# Shaping a minibinder against a Glutamicibacter repeat protein

Our target is a tetratricopeptide repeat group 5 domain-containing protein from Glutamicibacter, or possibly one domain of it. The site is mostly helical, a hydrophobic surface bordered by polar side chains and arginines. Our 89-residue minibinder faces it with its first and third helices.

Here is the target: MQHNASQRTNDGLWIEAVALFRAAQESKHHEAQSLLGSSTDPATVVRYFLRLVGIYCRGENPTKLERFASAAHRAGPPPETPPSLMSSL

And here is the starting binder: DEEERERKALLVLEEELYKVAEEVIDFIKNNPHPHGAETAKSFLKSRFSKILKRAKSKVSPKSYRRVYSFLSKVEYVLLSFVFSKRKKN

Co-folded model of the target and the binder:
């Protein structure tokens, strides 16, 4: 059993999350449900999806977001969101 | 500093969104019964309504449209997640 198997599983889940993000943007409801229903870990897919939505919500350049999503087949999971995202109130 | 105030408001909204999503994910994991899905749906709609009301009073009309658009997509995805866990396949 390879020690890196969890990273490659997470890469697959990240690819699922990118597909889910695109389906949601295009209002393809049955496609989004199918993606989640066939996932081995749909909770993690949703959490990765929310990272993409967070980037979008913060007003990031849509072109940069699309490039990030388009690199998904060779990219690992997105960088960890800093726990201090809420620190400056 | 209008941009800083709006940025802080958007961070608070994002934090609230993550919190709601985690609560829904945990609830469904612990309550796979079909009635749990209806409870999660009701909870989600209530919490998202509060998020939108706060955003409307705290951010510009342009930013409010962005928040509304992304929350609509998030709500849809979470509902898809909630109802996909109802099926055992």
């Amino acid at each position: 059993m390879q020690h890196n198997a969890s990273q490659r599983t997470n890469d697959g889940l990240w690819i699922e999350a990118v597909a889910l993000f695109r389906a949601a943007q295009e209002s393809k409801h049955h496609e989004a449900q199918s993606l989640l229903g066939s996932s081995t870990d749909p909770a993690t897919v949703v959490r990765y999806f929310l990272r993409l939505v967070g980037i979008y919500c913060r007003g990031e350049n849509p072109t940069k977001l699309e490039r990030f999503a388009s690199a998904a087949h060779r990219a690992g999971p997105p960088p960890e969101t800093p726990p201090s995202l809420m620190s400056s109130l | 500093d209008e941009e800083e105030r709006e940025r802080k408001a958007l961070l608070v909204l994002e934090e609230e969104l993550y919190k709601v999503a985690e609560e829904v994910i945990d609830f469904i994991k612990n309550n796979p019964h079909p009635h749990g899905a209806e409870t999660a749906k009701s909870f989600l709609k209530s919490r998202f309504s509060k998020i939108l009301k706060r955003a409307k009073s705290k951010v510009s009309p342009k930013s409010y449209r962005r928040v509304y658009s992304f929350l609509s997509k998030v709500e849809y995805v979470l509902l898809s997640f909630v109802f996909s866990k109802r099926k055992k396949n």

Every structure here is computed, and every change in binding reflects how a structure prediction model rates the interface, with nothing measured. Mutations are always in the binder. Each variant is built from, and compared with, the current lead, which at first is the starting design.

## 1. Position 14

We begin with lysine in place of Glu14. Computed binding goes down sharply, and the binder cannot be placed reliably. The glutamate, on the first helix, forms a salt bridge with the target's Arg58. Lysine probably turns that attraction into repulsion.

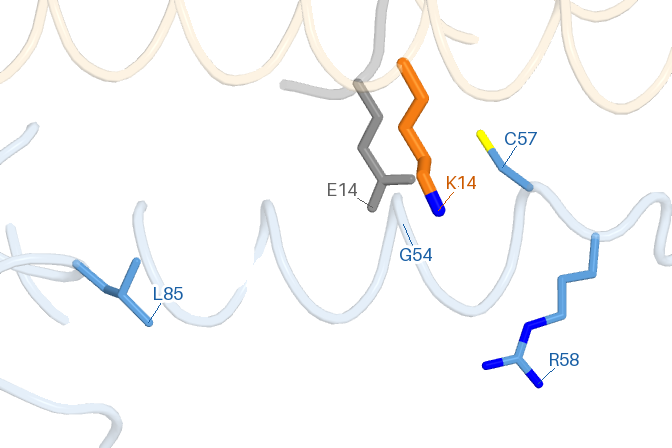
Lysine in place of Glu14 near the target's Gly54, Cys57 and Arg58, with the old side chain gray, the new one orange and target residues blue. These views use one predicted model apiece and draw its polar contacts as dashes; only those that persist from model to model count as bonds in the text.

## 2. Positions 25, 66 and 85

Next come valine in place of Ile25, methionine in place of Arg66 and threonine in place of Lys85. The modelled interaction gets weaker, and the pose is uncertain. Ile25 rests against the target's Arg47, while the other two only graze the target. Shortening Ile25 may cost packing, but we cannot separate the three effects.

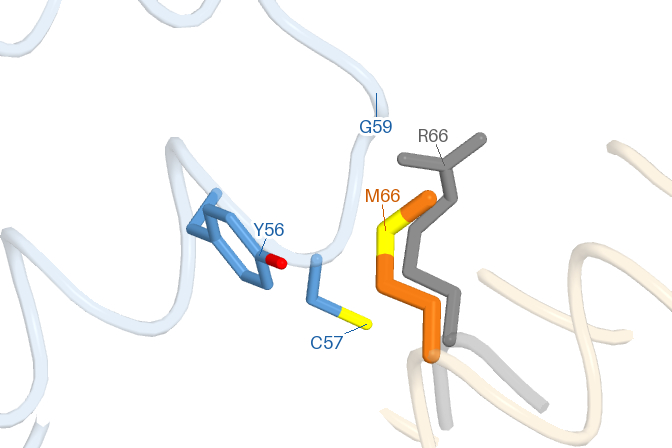
Methionine in place of Arg66, overlaid on the lead's pose, near the target's Tyr56, Cys57 and Gly59.

## 3. Position 77

Now we put isoleucine in place of Val77, on the third helix. This is computed to be favorable. Valine touches the target's Leu20 and Phe49, whereas isoleucine reaches its Ala24 and Ala32. The extra carbon plausibly fills room beside those small alanines. This variant becomes the current lead.

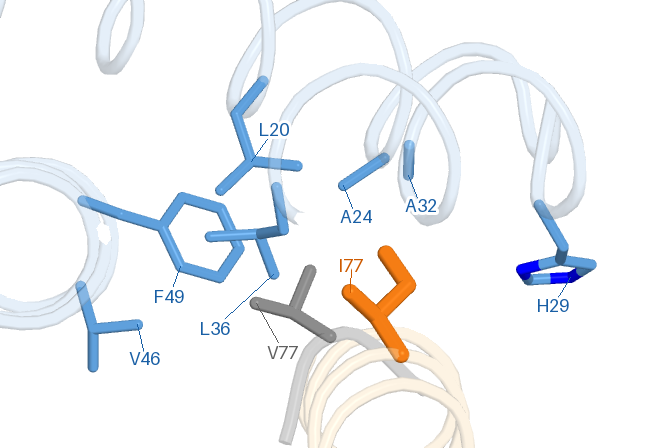
Isoleucine in place of Val77 among the target's Leu20, Ala24, Ala32 and Phe49.

## 4. Positions 70, 76 and 81

Here we have glutamine in place of Phe70, phenylalanine in place of Tyr76 and tyrosine in place of Phe81. Computed binding goes up. Gln70 gives up the ring's contacts with the target's Phe21 and Ala24, but stays against Val53 and Tyr56 and hydrogen-bonds to Gln25. Phe76 keeps the target's His29 and adds Gln33, while Tyr81 trades the target's Leu36 for Ala43 and Val46, retaining Pro42. Any of these could contribute, and all three carry forward.

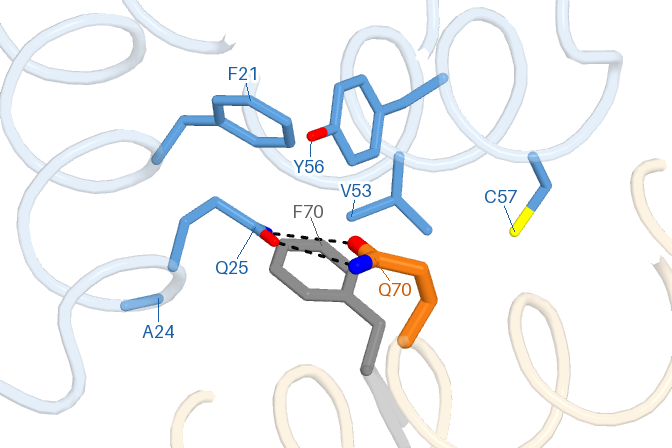
Glutamine in place of Phe70 beside the target's Gln25, Val53, Tyr56 and Cys57.

## 5. Positions 66, 80 and 81

Consider isoleucine in place of Arg66, histidine in place of Ser80 and isoleucine in place of Tyr81. The modelled interaction gets much weaker, with no dependable pose. In the current lead, Arg66 hydrogen-bonds to the backbone of the target's Cys57, which an isoleucine side chain cannot do. Tyr81's ring also goes, and histidine may crowd a spot where serine only brushes the target.

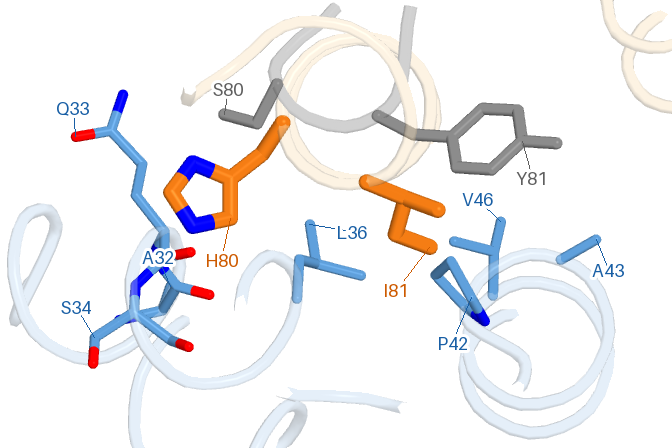
Isoleucine in place of Tyr81 and histidine in place of Ser80, overlaid on the lead's pose, near the target's Gln33, Leu36 and Pro42.

## 6. Positions 10, 11 and 15

On the first helix, take alanine in place of Leu10, methionine in place of Leu11 and valine in place of Glu15. The combination is computed to be unfavorable. Both leucines lie against the target's Arg58. Ala10 stays there, but Met11 turns to the target's Leu89, and Val15 newly meets its Met86 and Leu89. Perhaps covering Arg58 matters more than reaching the target's tail.

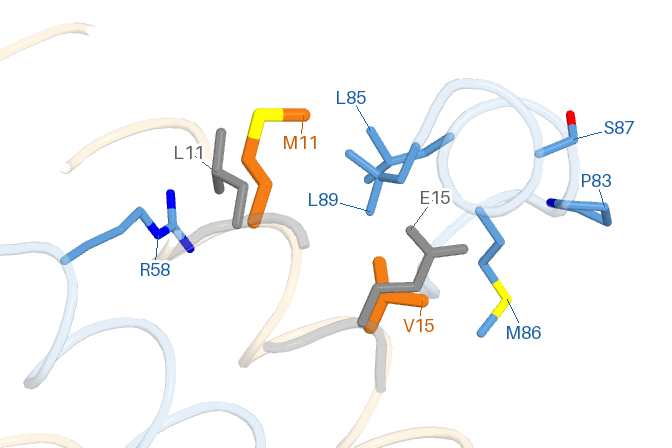
Methionine in place of Leu11 and valine in place of Glu15 near the target's Arg58, Met86 and Leu89.

## 7. Positions 15, 25 and 77

This variant has tyrosine in place of Glu15, Ile25 and Ile77. Computed binding holds about steady. The pose shifts, with Tyr15 finding the target's Pro82 and Leu85, and Tyr25 adding its Ala43 and Thr44. Tyr77 leaves the target's Leu20 and Phe49 and hydrogen-bonds to His29. Gains and losses seem to cancel, and we keep the current lead.

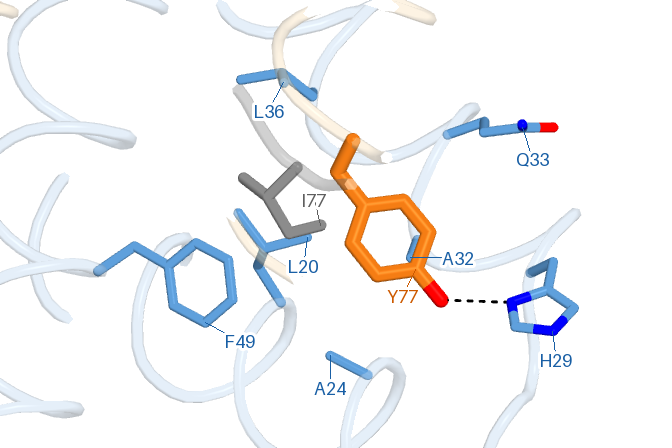
Tyrosine in place of Ile77 among the target's Ala24, His29, Ala32 and Gln33.

## 8. Positions 11, 66 and 73

What about serine in place of Leu11, glutamine in place of Arg66 and leucine in place of Lys73? Computed binding goes down steeply. Ser11 loses the target's Arg58, and Gln66 lacks the backbone bond to its Cys57. Leu73 leaves the target's Ala24 and Gln25 for Val53 and Phe68. The binder shifts, and Gln70's hydrogen bond disappears too.

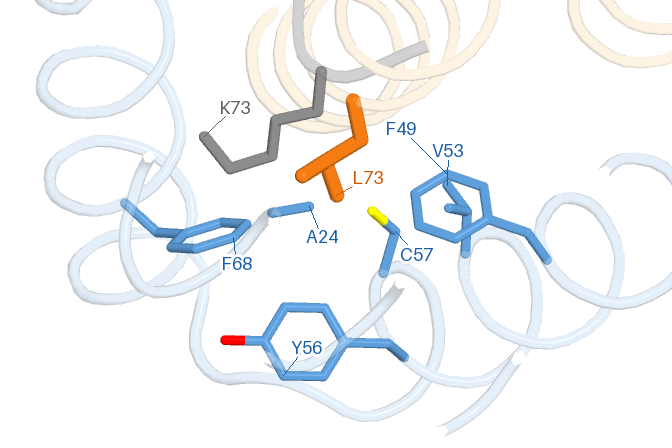
Leucine in place of Lys73, with the lead overlaid on the new pose, near the target's Ala24, Val53 and Phe68.

## 9. Positions 11, 70 and 73

Now take tyrosine in place of Leu11, methionine in place of Gln70 and leucine in place of Lys73. Together they are computed to be strongly unfavorable. Tyr11 finds no stable partner, and Met70 retains only the target's Val53. Leu73 again leaves the target's Ala24 and Gln25, this time for Phe49 and Val53. That polar edge may be poorly served by purely hydrophobic side chains.

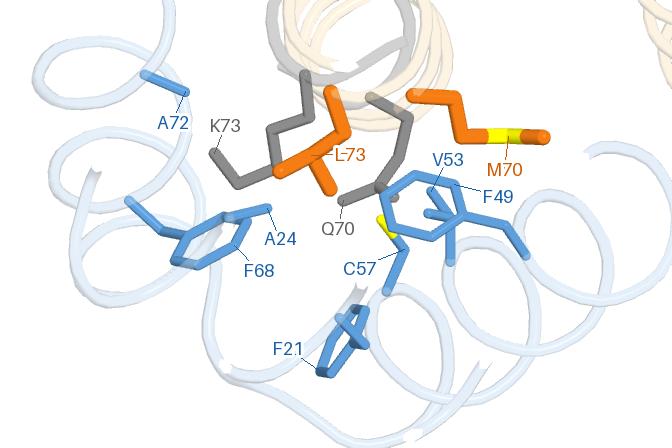
Methionine in place of Gln70 and leucine in place of Lys73, with the lead overlaid on the new pose, near the target's Phe49, Val53 and Cys57.

## 10. Positions 10, 66 and 81

We try methionine in place of Leu10, threonine in place of Arg66 and glutamate in place of Tyr81. The modelled interaction gets far weaker, leaving the pose unresolved. Leu10's contact with the target's Arg58 may suffer, and threonine is probably too short for Arg66's backbone bond. Glutamate would bring a charge to the target's nonpolar Pro42, Ala43 and Val46.

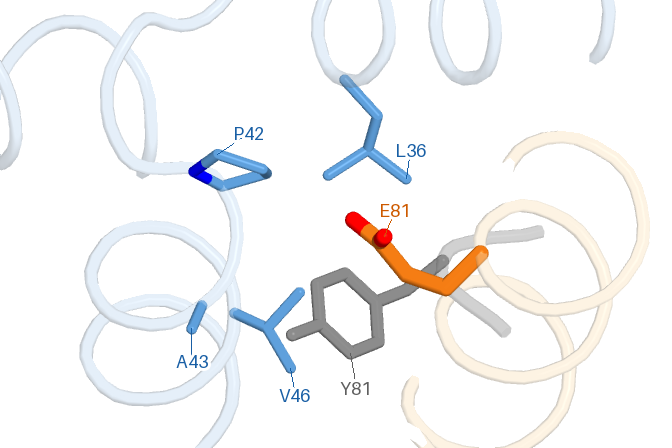
Glutamate in place of Tyr81, overlaid on the lead's pose, near the target's Pro42, Ala43 and Val46.

## 11. Position 84

Here is valine in place of Ser84. Computed binding is essentially unchanged. Serine has no lasting contact, whereas valine settles against the target's Leu36 and Gly37, and the binder's Lys88 gains hydrogen bonds to the target's backbone. More contacts need not improve a prediction, and the current lead stays.

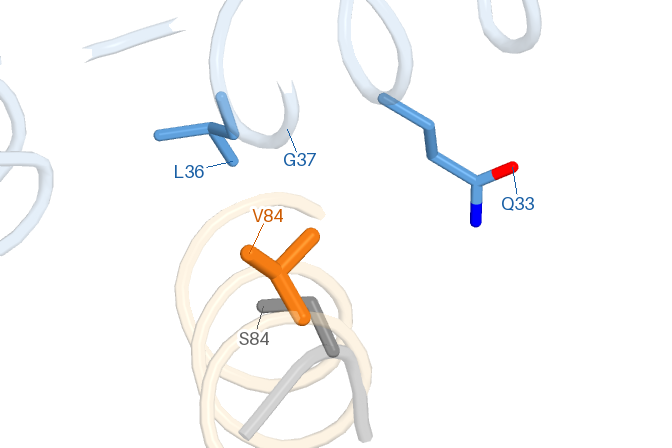
Valine in place of Ser84 beside the target's Gln33, Leu36 and Gly37.

## 12. Positions 18, 70 and 85

Next are serine in place of Tyr18, leucine in place of Gln70 and asparagine in place of Lys85. Computed binding goes down. Serine loses the ring's contacts with the target's Leu50 and Arg51. Leu70 keeps glutamine's packing but cannot hydrogen-bond to the target's Gln25, and Arg66's backbone bond also goes. Asn85 merely skims the target.

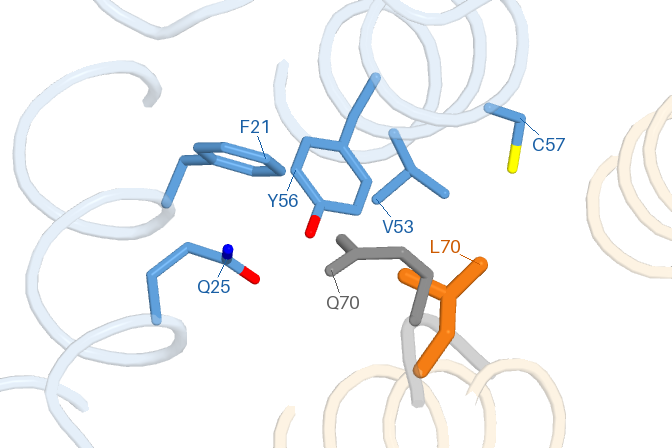
Leucine in place of Gln70 near the target's Gln25, Val53, Tyr56 and Cys57.

## 13. Positions 17, 22 and 78

Take phenylalanine in place of Leu17, and tyrosine in place of both Glu22 and Leu78. This is computed to be highly unfavorable, and no trustworthy pose emerges. Glu22's salt bridge with the target's Arg47 is removed. The other rings may be too bulky where Leu17 meets the target's Leu50 and Leu78 grazes its Val46.

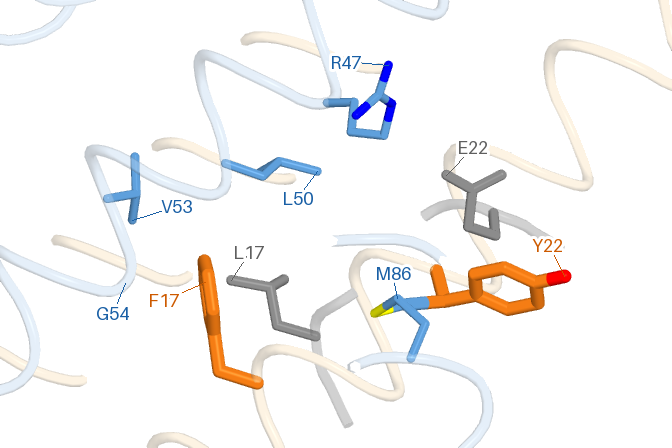
Phenylalanine in place of Leu17 and tyrosine in place of Glu22 near the target's Arg47 and Leu50.

## 14. Positions 14, 70 and 81

Now we have proline in place of Glu14, isoleucine in place of Gln70 and leucine in place of Tyr81. The modelled interaction gets weaker. Proline gives up the salt bridge with the target's Arg58 and may strain the helix. Ile70 loses the target's Gln25 and Val53. Leu81 keeps tyrosine's partners, so the other two mutations are likelier causes.

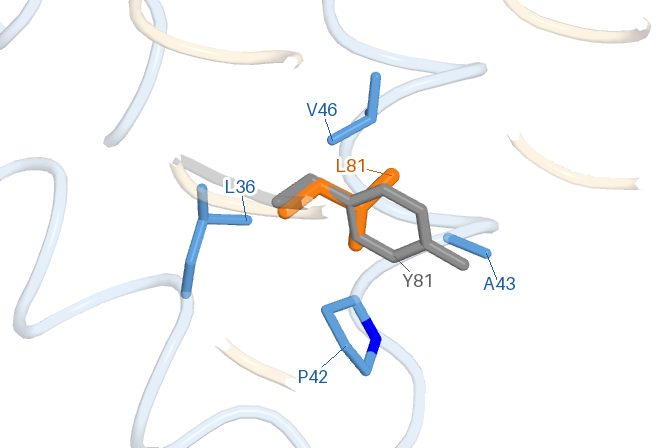
Leucine in place of Tyr81 beside the target's Pro42, Ala43 and Val46.

## 15. Positions 11, 18 and 77

This variant carries arginine in place of Leu11, serine in place of Tyr18 and methionine in place of Ile77. Computed binding goes down a long way. Arg11 sets a positive charge beside the target's Arg58, probably a repulsive pairing. Ser18 again loses touch with the target, and Met77 keeps the target's Leu20 and Phe49 but misses Ala24.

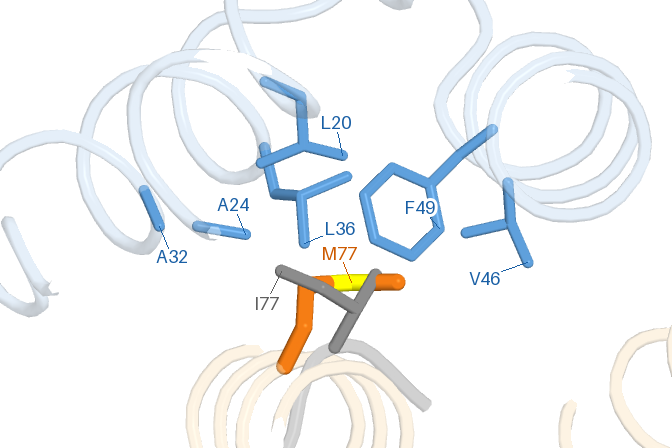
Methionine in place of Ile77 among the target's Leu20, Ala24 and Phe49.

## 16. Positions 67, 74 and 85

Consider threonine in place of Val67, methionine in place of Val74 and alanine in place of Lys85. The set is computed to be unfavorable. Met74 meets the target's Leu50 and Val53 just as valine does, and the other two positions remain marginal. The contacts offer no clear explanation.

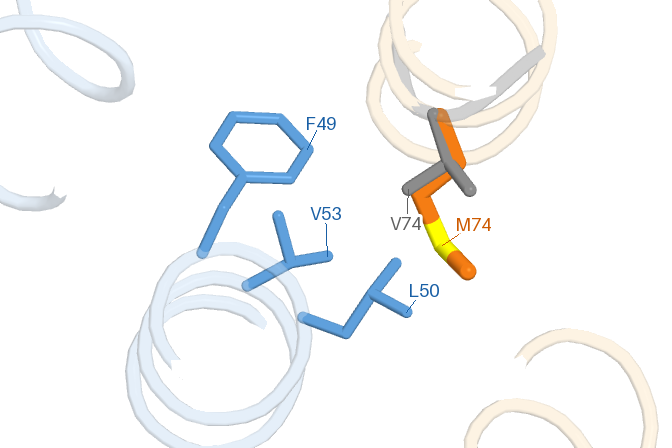
Methionine in place of Val74 beside the target's Phe49, Leu50 and Val53.

## 17. Positions 8, 11 and 84

We put alanine in place of Lys8, tyrosine in place of Leu11 and valine in place of Ser84. The modelled interaction gets stronger. Position 8 stays clear of the target, while Tyr11 lies against its Arg58 and Val84 against its Leu36 and Gly37. Glu14 gains a salt bridge with the target's Arg51. Val84 alone made little difference, and Tyr11 found no partner in variant 9, so the gain may depend on Ala8 or on the combination. All three carry forward.

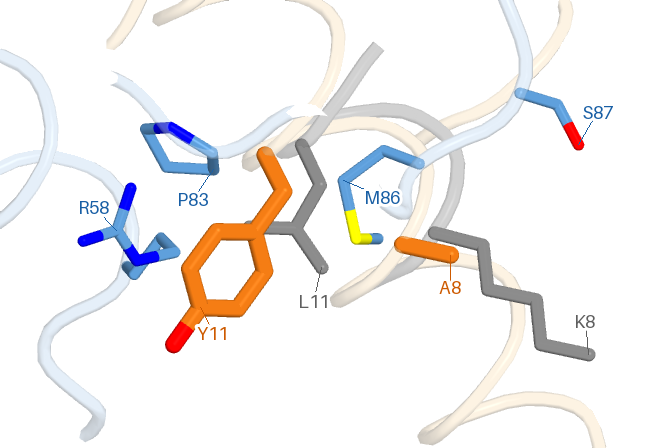
Tyrosine in place of Leu11 and alanine in place of Lys8 near the target's Arg58 and Met86.

## What this target wants

Variant 17 is our best design, carrying Ala8, Tyr11, Gln70, Phe76, Ile77, Tyr81 and Val84. Its computed binding is far above the start's, and its interface is predicted with confidence.

Here is its sequence: DEEERERAALYVLEEELYKVAEEVIDFIKNNPHPHGAETAKSFLKSRFSKILKRAKSKVSPKSYRRVYSQLSKVEFILLSYVFVKRKKN

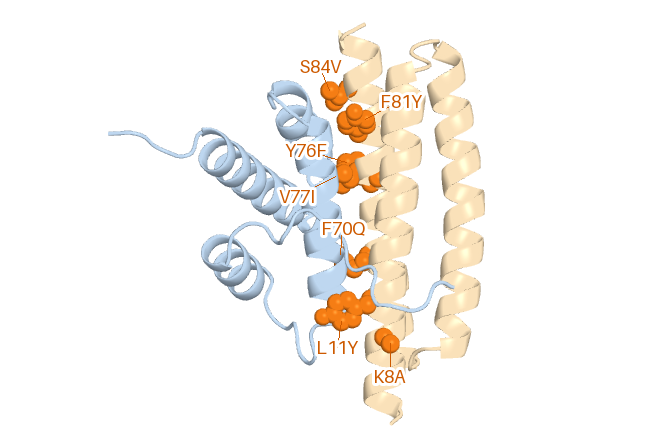
The final complex, with the target pale blue, the binder pale orange and side chains that differ from the start as orange spheres.

On the binder's first helix, the predictions favor acids facing the target's arginines: Glu14 for Arg51 and Arg58, and Glu22 for Arg47. Around them, they favor large uncharged side chains at 10, 11, 18 and 25.

On the third helix, they favor compact hydrophobics in the middle: Val74 against the target's Leu50 and Val53, and Ile77 against its Leu20, Ala24 and Phe49. Rings at 76 and 81 cover the target's His29 and its Pro42 patch. Polar side chains hold the edge, with Arg66 bonding to the target's backbone, and Gln70 and Lys73 meeting its Gln25.

The predictions argue against positive charge at 11 or 14, serine at 18, and purely hydrophobic replacements at 66, 70 or 73. Only lysine at 14 was tested alone, so the other warnings remain inferences from mutations made together.